Side-chain substitutions in a minibinder against a Bacillales nucleotidase

The site on this Bacillales nucleotidase mixes acidic and basic side chains with amides, aromatic rings and small hydrocarbon patches. A binder has to cover the nonpolar parts while leaving each polar group either a partner or access to water. All structures and binding effects described here were predicted by computation, and none was measured.

Target sequence: MKSGKVLTIGIDIDGTVTSPSSIVPLMNECFGKNLRYEDCLEYNLANIYKITDEEFADWLDQYGERLYHEAPVHGNADQILRSWHQEHKLIYISAREDRHREVTLNWFSRYHIPYDEVDLIGSHDKLASARKWEVNLFLEDRLENALQLSEELEIPIFLFDTPYNQGVLPDFIHRVYTWEEVNHKVKQLFPQTASR

Starting minibinder, 87 residues: QDIFVAELSPEDQAIYYAVRRQALAKYEALIEEKKAEYGEDIVGSVEFVAVVEDGILTITITYIWFNFDGPDEDAQSETDIQEFPEQ

Predicted structure:
Amino acid sequence: MKSGKVLTIGIDIDGTVTSPSSIVPLMNECFGKNLRYEDCLEYNLANIYKITDEEFADWLDQYGERLYHEAPVHGNADQILRSWHQEHKLIYISAREDRHREVTLNWFSRYHIPYDEVDLIGSHDKLASARKWEVNLFLEDRLENALQLSEELEIPIFLFDTPYNQGVLPDFIHRVYTWEEVNHKVKQLFPQTASR
Amino acid sequence: QDIFVAELSPEDQAIYYAVRRQALAKYEALIEEKKAEYGEDIVGSVEFVAVVEDGILTITITYIWFNFDGPDEDAQSETDIQEFPEQ
């Protein structure tokens, strides 16, 4: 009998499973800029590129499918997610709109990324979905989401370090730099008998 | 691992982000070196602490690496401390 629990892991897609820098080259091309990912100090890229929120929304409508199709995997997320799925339930909860389901699932298939559910909610407000699936922990790159989920659910949140999420973190939020570090911390917080 | 970046002056924030950029590049190179030397089971972490006392900004960077299967008390670290006088 395994001594550990089967976890339900809540997982953001963009900036967590996909590389957080993936959007920058395409926005540079489209808006004639030469910004570095390291200079994107706010989550709201409209402010960084000095365009309106409406212009950014229009850009995302036009280029979103290309962005999602071409996104690189974030480090070795694919390998670790395959390992996790052997023992755990994987629930992806994403601000992507549901109309992007096909490109999203095709991307997961191309990189052999397993899932139990992919919930494309079209909103950054992930709390209802996280409660619906009863997640035990959550992986995010957006500080505001991590703070909301931490406060409301009192579960471990792993926040992937980015230039746009520097801030004070409560005890439930663990800043991480790589998927290997996340994997290590999850094993520490949720030990399993079969774990090495 | 908490940093109070939003409470820093704009000038100190600019310094912090410049130091962070350099430190993350060093961290990546360090972990590649340790993996080449000790194997792909090396896991890394990095910690930043930024404090302003008596007008001096001090940024402490702690680079941490360990074998994934090893005990936590065997973790290795390297610390870099950078001080910046009043701007």

In the starting model, the binder's first helix placed Y16 and Y17 against target Q166, R20 against target D161, and L24 against target Y177. Its first strand brought V46 and F48 to the same tyrosine, and V43 and S45 to target E181. Binder F66, F68 and D72 gathered around target H184, while binder F4 rested on target V168. Each candidate was made by substitution in the binder and compared with its parent, the current lead.

Introduced into the starting design, L24Y in the first helix produced a large predicted loss in binding. The leucine had rested against target Y177, whereas the variant could not be placed on the target with confidence. A tyrosine is longer, more rigid and more polar than leucine and may not have fitted the space, although no reliable structure was available to show this.

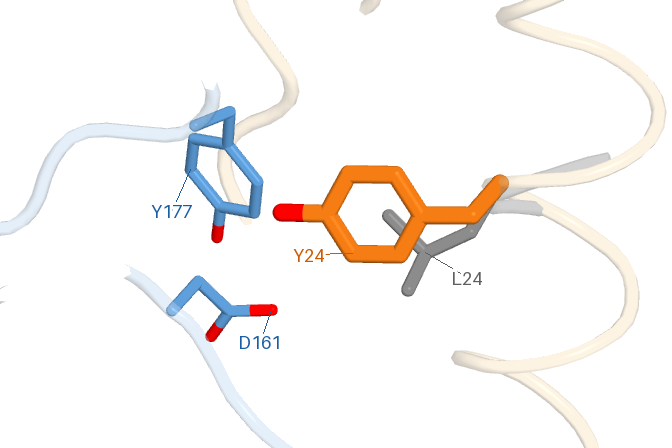
L24Y laid onto the earlier design's pose, with the old side chain gray, the new one orange, and target D161 and Y177 blue. Throughout, dashed lines are the polar contacts of just the one model drawn; some don't hold up in repeat predictions, and the text doesn't count them.

With the loop substitution D69H, predicted affinity stayed about where it was. Neither aspartate nor histidine kept a steady contact with the target, which probably explains why removing the charge mattered so little. Neighboring binder F68 lost its packing against target N183 and K187 at no evident cost. The starting design remained the current lead.

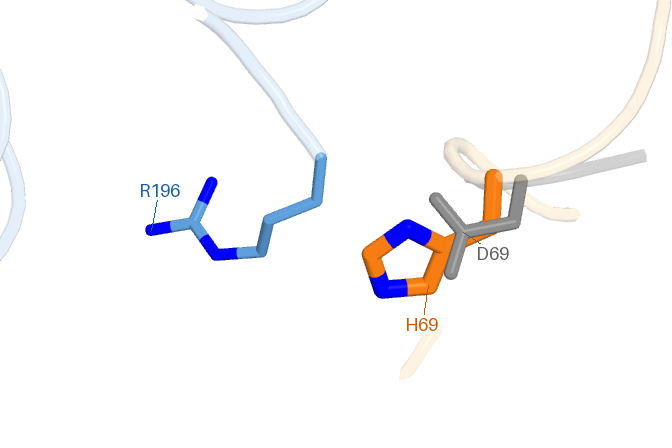
D69H in the binder, shown with target R196.

Introducing V46L into the first strand gave an improvement in modelled binding. Both side chains lay against target Y177, but in the variant binder Y27 also settled against that ring. Leucine reaches one carbon farther than valine while remaining nonpolar, and it plausibly helped the binder fit more closely around the tyrosine. This candidate became the current lead.

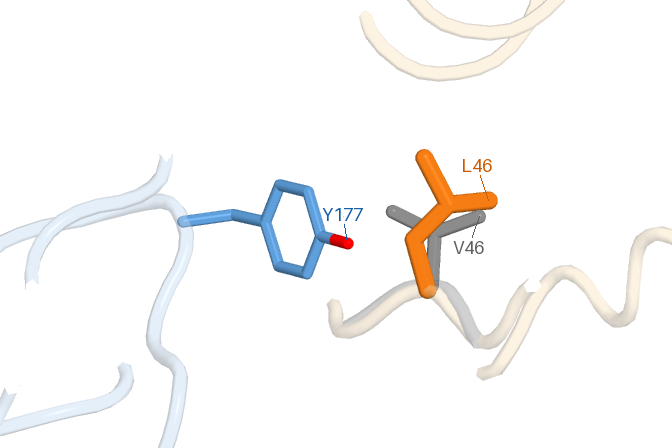
V46L in the binder, shown with target Y177.

The computed verdict on the loop substitution D72G was that binding held steady. The aspartate had formed hydrogen bonds with target H184 and Q188, and glycine kept no lasting contact. Hydrogen bonds from a loop may be worth little when water can satisfy the same groups almost as well. The substitution was not kept.

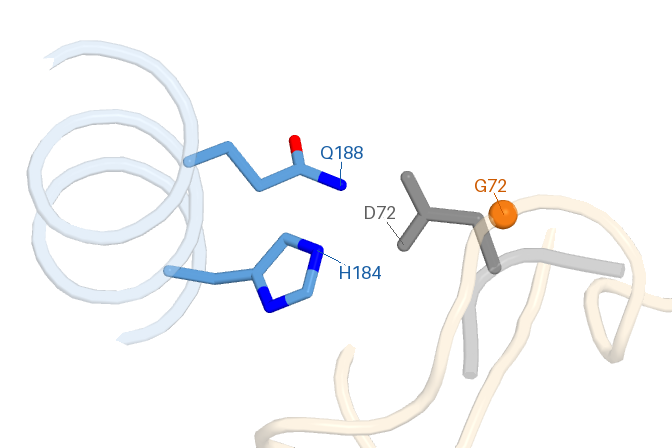
D72G in the binder, shown with target H184 and Q188.

As for F48K in the first strand, predicted binding improved. The phenylalanine had only grazed target Y177. Lysine formed a hydrogen bond to that tyrosine and a salt bridge with target D161, although it also came near the positive charge of target R175. Exchanging an underused ring for a flexible polar side chain apparently outweighed any repulsion. F48K joined V46L in the current lead.

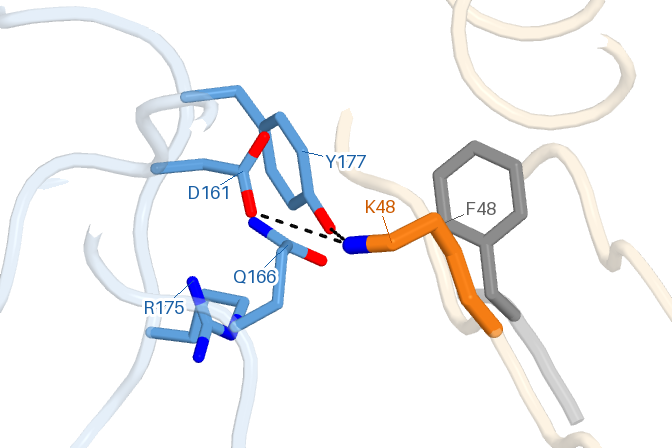
F48K in the binder, shown with target D161, Q166, R175 and Y177.

By the model's reckoning, the D2P variant bound about as well as the current lead. In the binder's N-terminal loop, aspartate had brushed target G167, V168 and L169, and proline brushed only V168. Elsewhere, binder V5 gained packing against target Q166, and binder Y17 a hydrogen bond to the backbone of target P163. These additions brought no clear advantage, and D2 stayed.

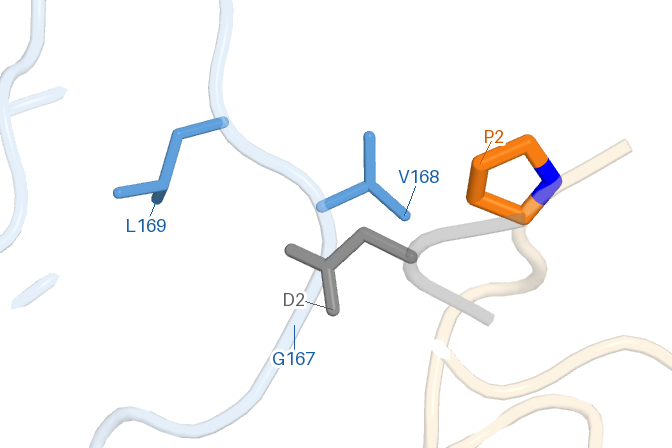
D2P in the binder, shown with target G167, V168 and L169.

Placed in the current lead, D12S produced no net change in predicted binding. This position in the first helix had no stable contact with the target before or after, so the lost negative charge presumably had little bearing on the interface. The lead was unchanged.

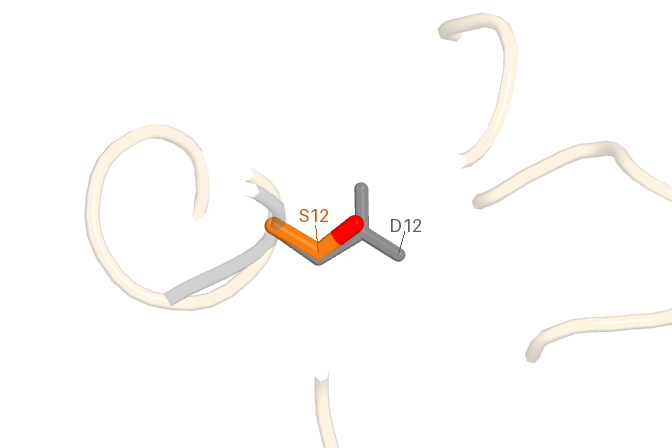
D12S in the binder, with no target residue near enough to be drawn.

With F66Y in the second strand, expected affinity stayed put. Both rings packed against target H184, suggesting that the added hydroxyl was tolerated but had nothing useful to do. Binder D72 also lost its hydrogen bond to target Q188. The current lead kept its phenylalanine.

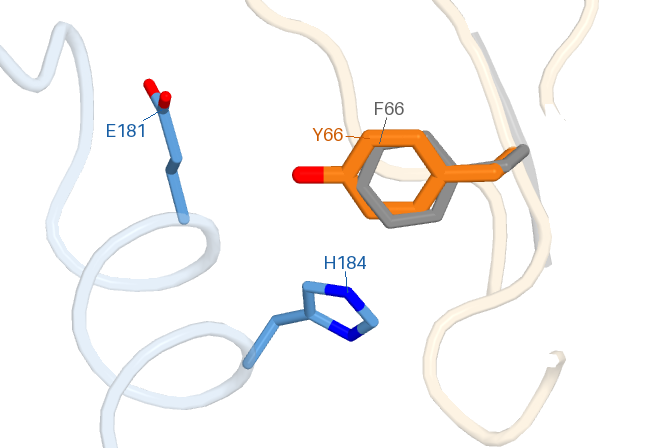
F66Y in the binder, shown with target E181 and H184.

Introducing D72N brought no real shift in computed binding. In the current lead, the loop aspartate lay against target Q188 and hydrogen-bonded to it, whereas the neutral asparagine only skimmed target H184 and Q188. Together with the glycine result, this suggested that neither the charge nor the hydrogen bonding at this position contributed much. The candidate was set aside.

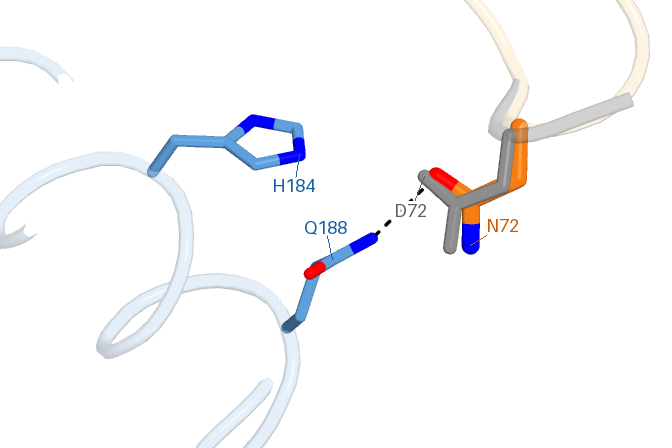
D72N in the binder, shown with target H184 and Q188.

The predicted verdict on R20H, L24H and S45R together was that binding worsened greatly. Binder R20 had formed salt bridges with target E38 and D161 while lying against target P163 and Q166. Binder L24 had covered target Y177, and binder S45 had hydrogen-bonded to target E181. No dependable arrangement of the complex emerged for the variant. Histidine lacks both arginine's reach and leucine's nonpolar surface, and arginine is far bulkier than serine, so any of the three could have contributed. None was kept.

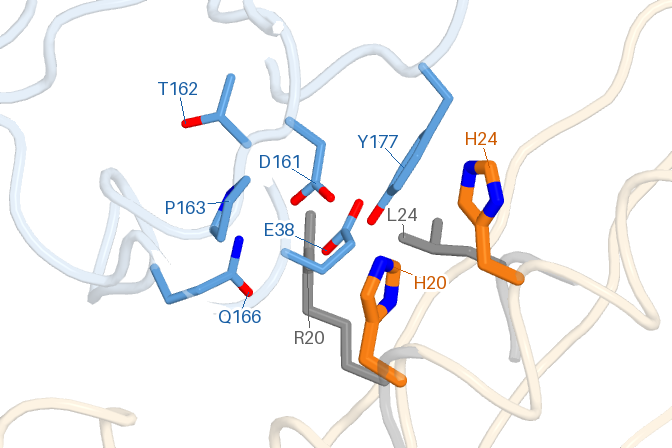
R20H and L24H laid onto the earlier design's pose, with target E38, D161, T162, P163, Q166 and Y177.

In the case of Y16S, R20S and L46W, modelled binding suffered badly, and the binder adopted a different pose. Binder S16 retained the hydrogen bond and packing with target Q166, and binder W46 still lay against target Y177. Binder S20, however, offered only a hydrogen bond to target D161 in place of arginine's salt bridges and packing. That loss and the bulk of tryptophan were both plausible causes, which this candidate could not separate. The current lead stood.

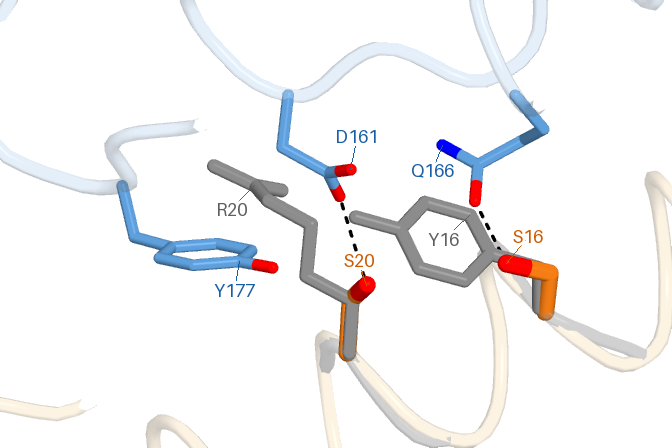
R20S and Y16S, with the old binder laid onto the new pose, beside target D161, Q166 and Y177.

The model rated the S45F variant a weaker binder than the current lead. In the first strand, serine's hydrogen bond to target E181 gave way to a ring lying against target E181, H184 and K185, and a backbone hydrogen bond between binder F68 and target H184 disappeared. Covering a carboxylate with hydrocarbon while removing its partner probably cost more than the added packing returned. Serine was retained.

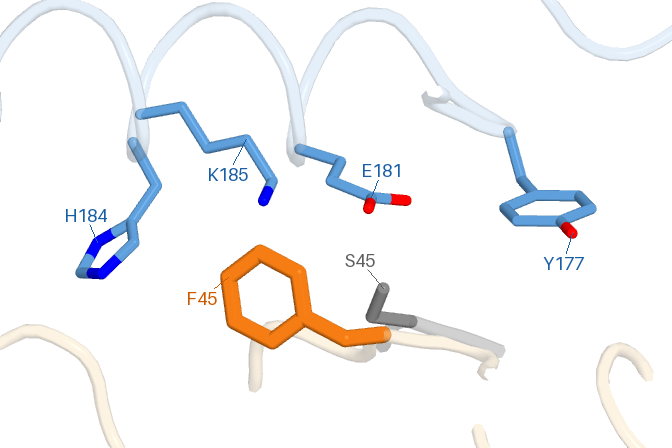
S45F in the binder, shown with target Y177, E181, H184 and K185.

Introduced alone into the current lead, L46W produced a large loss in predicted binding. Leucine had packed against target Y177, but the bigger tryptophan made only glancing contact with it and with target D161. Binder K48 lost its hydrogen bond to the tyrosine, while binder E28 gained one. With leucine ranking above both valine and tryptophan, the position appeared to need enough reach without the bulk of a rigid double ring. L46 stayed.

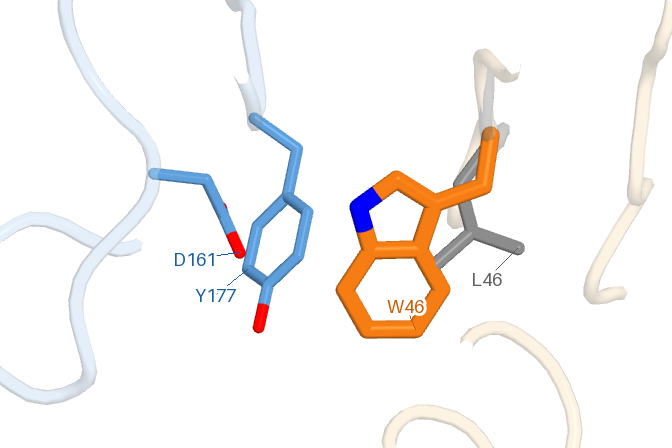
L46W in the binder, shown with target D161 and Y177.

With F4D, Y16H and F68A together, predicted affinity increased. In the N-terminal loop, binder D4 replaced packing against target V168 with a hydrogen bond to its backbone. In the helix, binder H16 kept only a slight contact with target Q166. In the later loop, binder A68 scarcely reached target H184, where phenylalanine had lain across target N183, H184 and K187.

Other contacts shifted too. Binder D2 now rested on target V168 and binder V5 on target Q166. Binder K48 switched to a hydrogen bond with target Q166, giving up target D161 and Y177 but also leaving the like charge of target R175. The gain may have come from the N-terminal contacts or from eased repulsion, but no single substitution could be credited. All three entered the current lead.

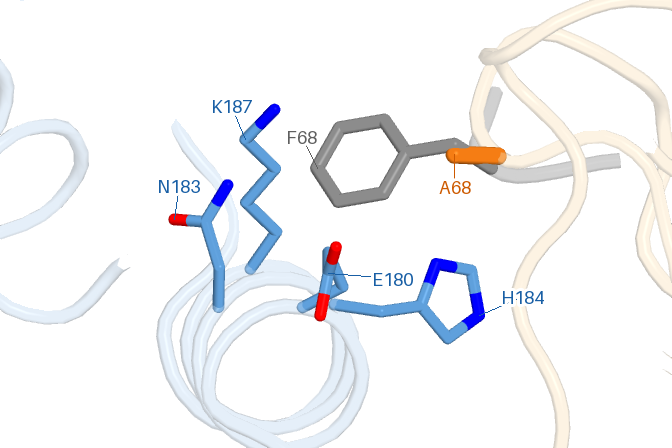
F68A in the binder, shown with target E180, N183, H184 and K187.

Introducing F66I gave no appreciable shift in modelled binding. Isoleucine packed against target H184 as phenylalanine had, and binder D72 picked up packing against target Q188. Since tyrosine had also been tolerated, this strand position seemed to accept various sizeable side chains, aromatic or not. The substitution was not carried forward.

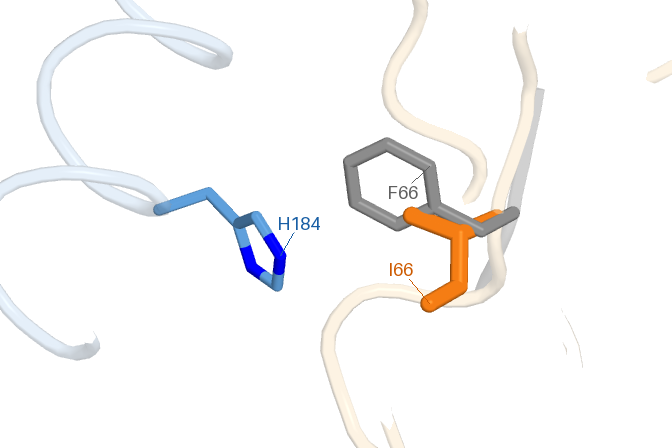
F66I in the binder, shown with target H184.

The computed verdict on K35A in the first helix was steady binding. The lysine had formed a salt bridge with target E180 in the starting design but hardly reached it in the current lead, and alanine made no consistent contact. There was probably little left to lose, and the lead kept K35.

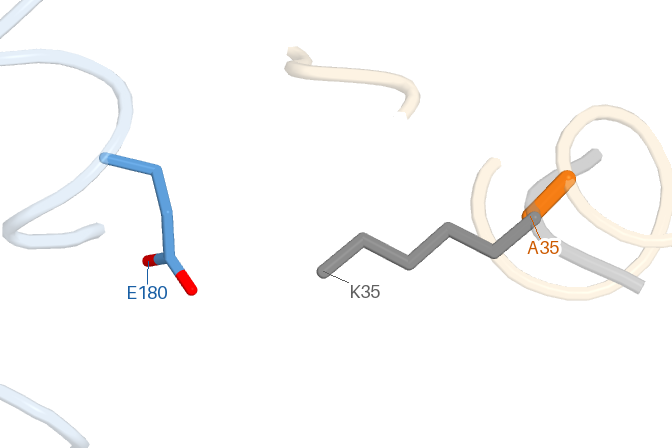
K35A in the binder, shown with target E180.

As for the combination of R20D, F66K and D69E, predicted binding suffered severely, and the variant could not be positioned reliably. Aspartate put a negative charge where binder R20 had paired with target E38 and D161, making repulsion a likely cause. Lysine also brought a charge to the place where binder F66 had met target H184, so the blame could not be assigned to position 20 alone. Binder D69 had had no regular partner. The candidate was dropped.

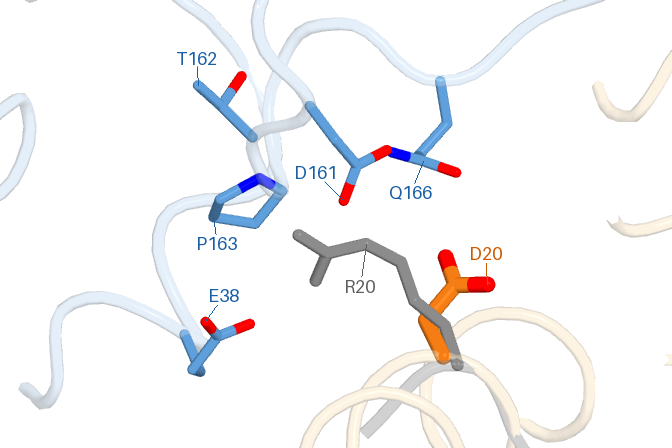
R20D laid onto the earlier design's pose, with target E38, D161, T162, P163 and Q166.

By the model's reckoning, the variant carrying I3L, K35H and A68L was a far weaker binder than the current lead. Binder L3 grazed target V168 as isoleucine had, binder H35 lost a marginal contact with target E180, and binder L68 gained packing against target H184. Meanwhile, target V168 lost both its packing with binder D2 and its backbone hydrogen bond with binder D4. A disturbed N-terminal loop may have contributed, but these modest changes did not fully explain so large a drop. None of the substitutions was kept.

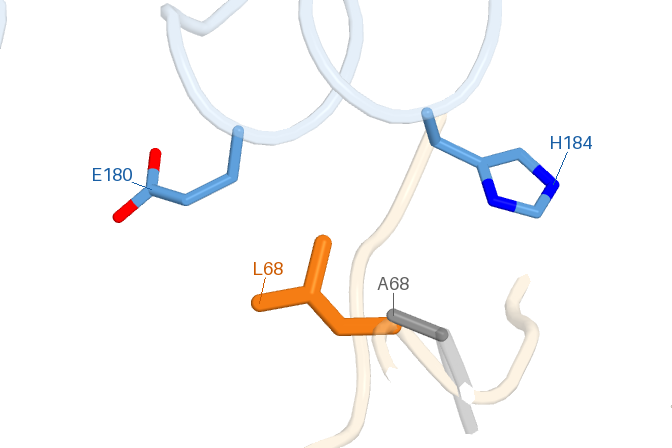
A68L in the binder, shown with target E180 and H184.

The best design overall carried F4D, Y16H, V46L, F48K and F68A. It was predicted to bind far better than the start, and its interface was modelled with confidence.

Final sequence: QDIDVAELSPEDQAIHYAVRRQALAKYEALIEEKKAEYGEDIVGSLEKVAVVEDGILTITITYIWFNADGPDEDAQSETDIQEFPEQ

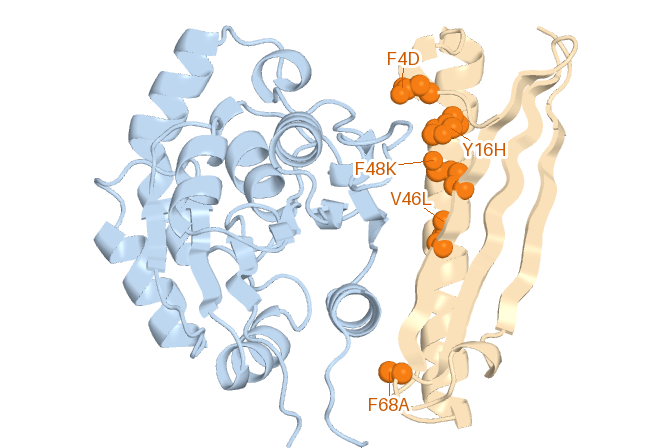
The whole final complex, with the target pale blue, the binder pale orange, and side chains that differ from the start as orange spheres.

For this target, the predictions favored an interface built around target Y177 and the acidic residues E38 and D161. Medium-sized aliphatic side chains suited the tyrosine, with leucines at binder positions 24 and 46 joined by binder Y27. Arginine at position 20 reached both acids, and every candidate lacking it fared far worse, though each carried other substitutions too. Lysine was preferred to phenylalanine at position 48, where polar partners were within reach, and a small hydrogen-bonding serine at position 45 suited target E181.

At the edges, the predictions favored binder D4 against the backbone of target V168, with histidine at 16 and alanine at 68, but only as a set. Binder positions 2, 12, 35, 66, 69 and 72 tolerated the single substitutions tried without benefiting from them. The changes to avoid were large aromatic side chains at binder positions 24, 45 and 46 and, most likely, any shortening or charge reversal at position 20.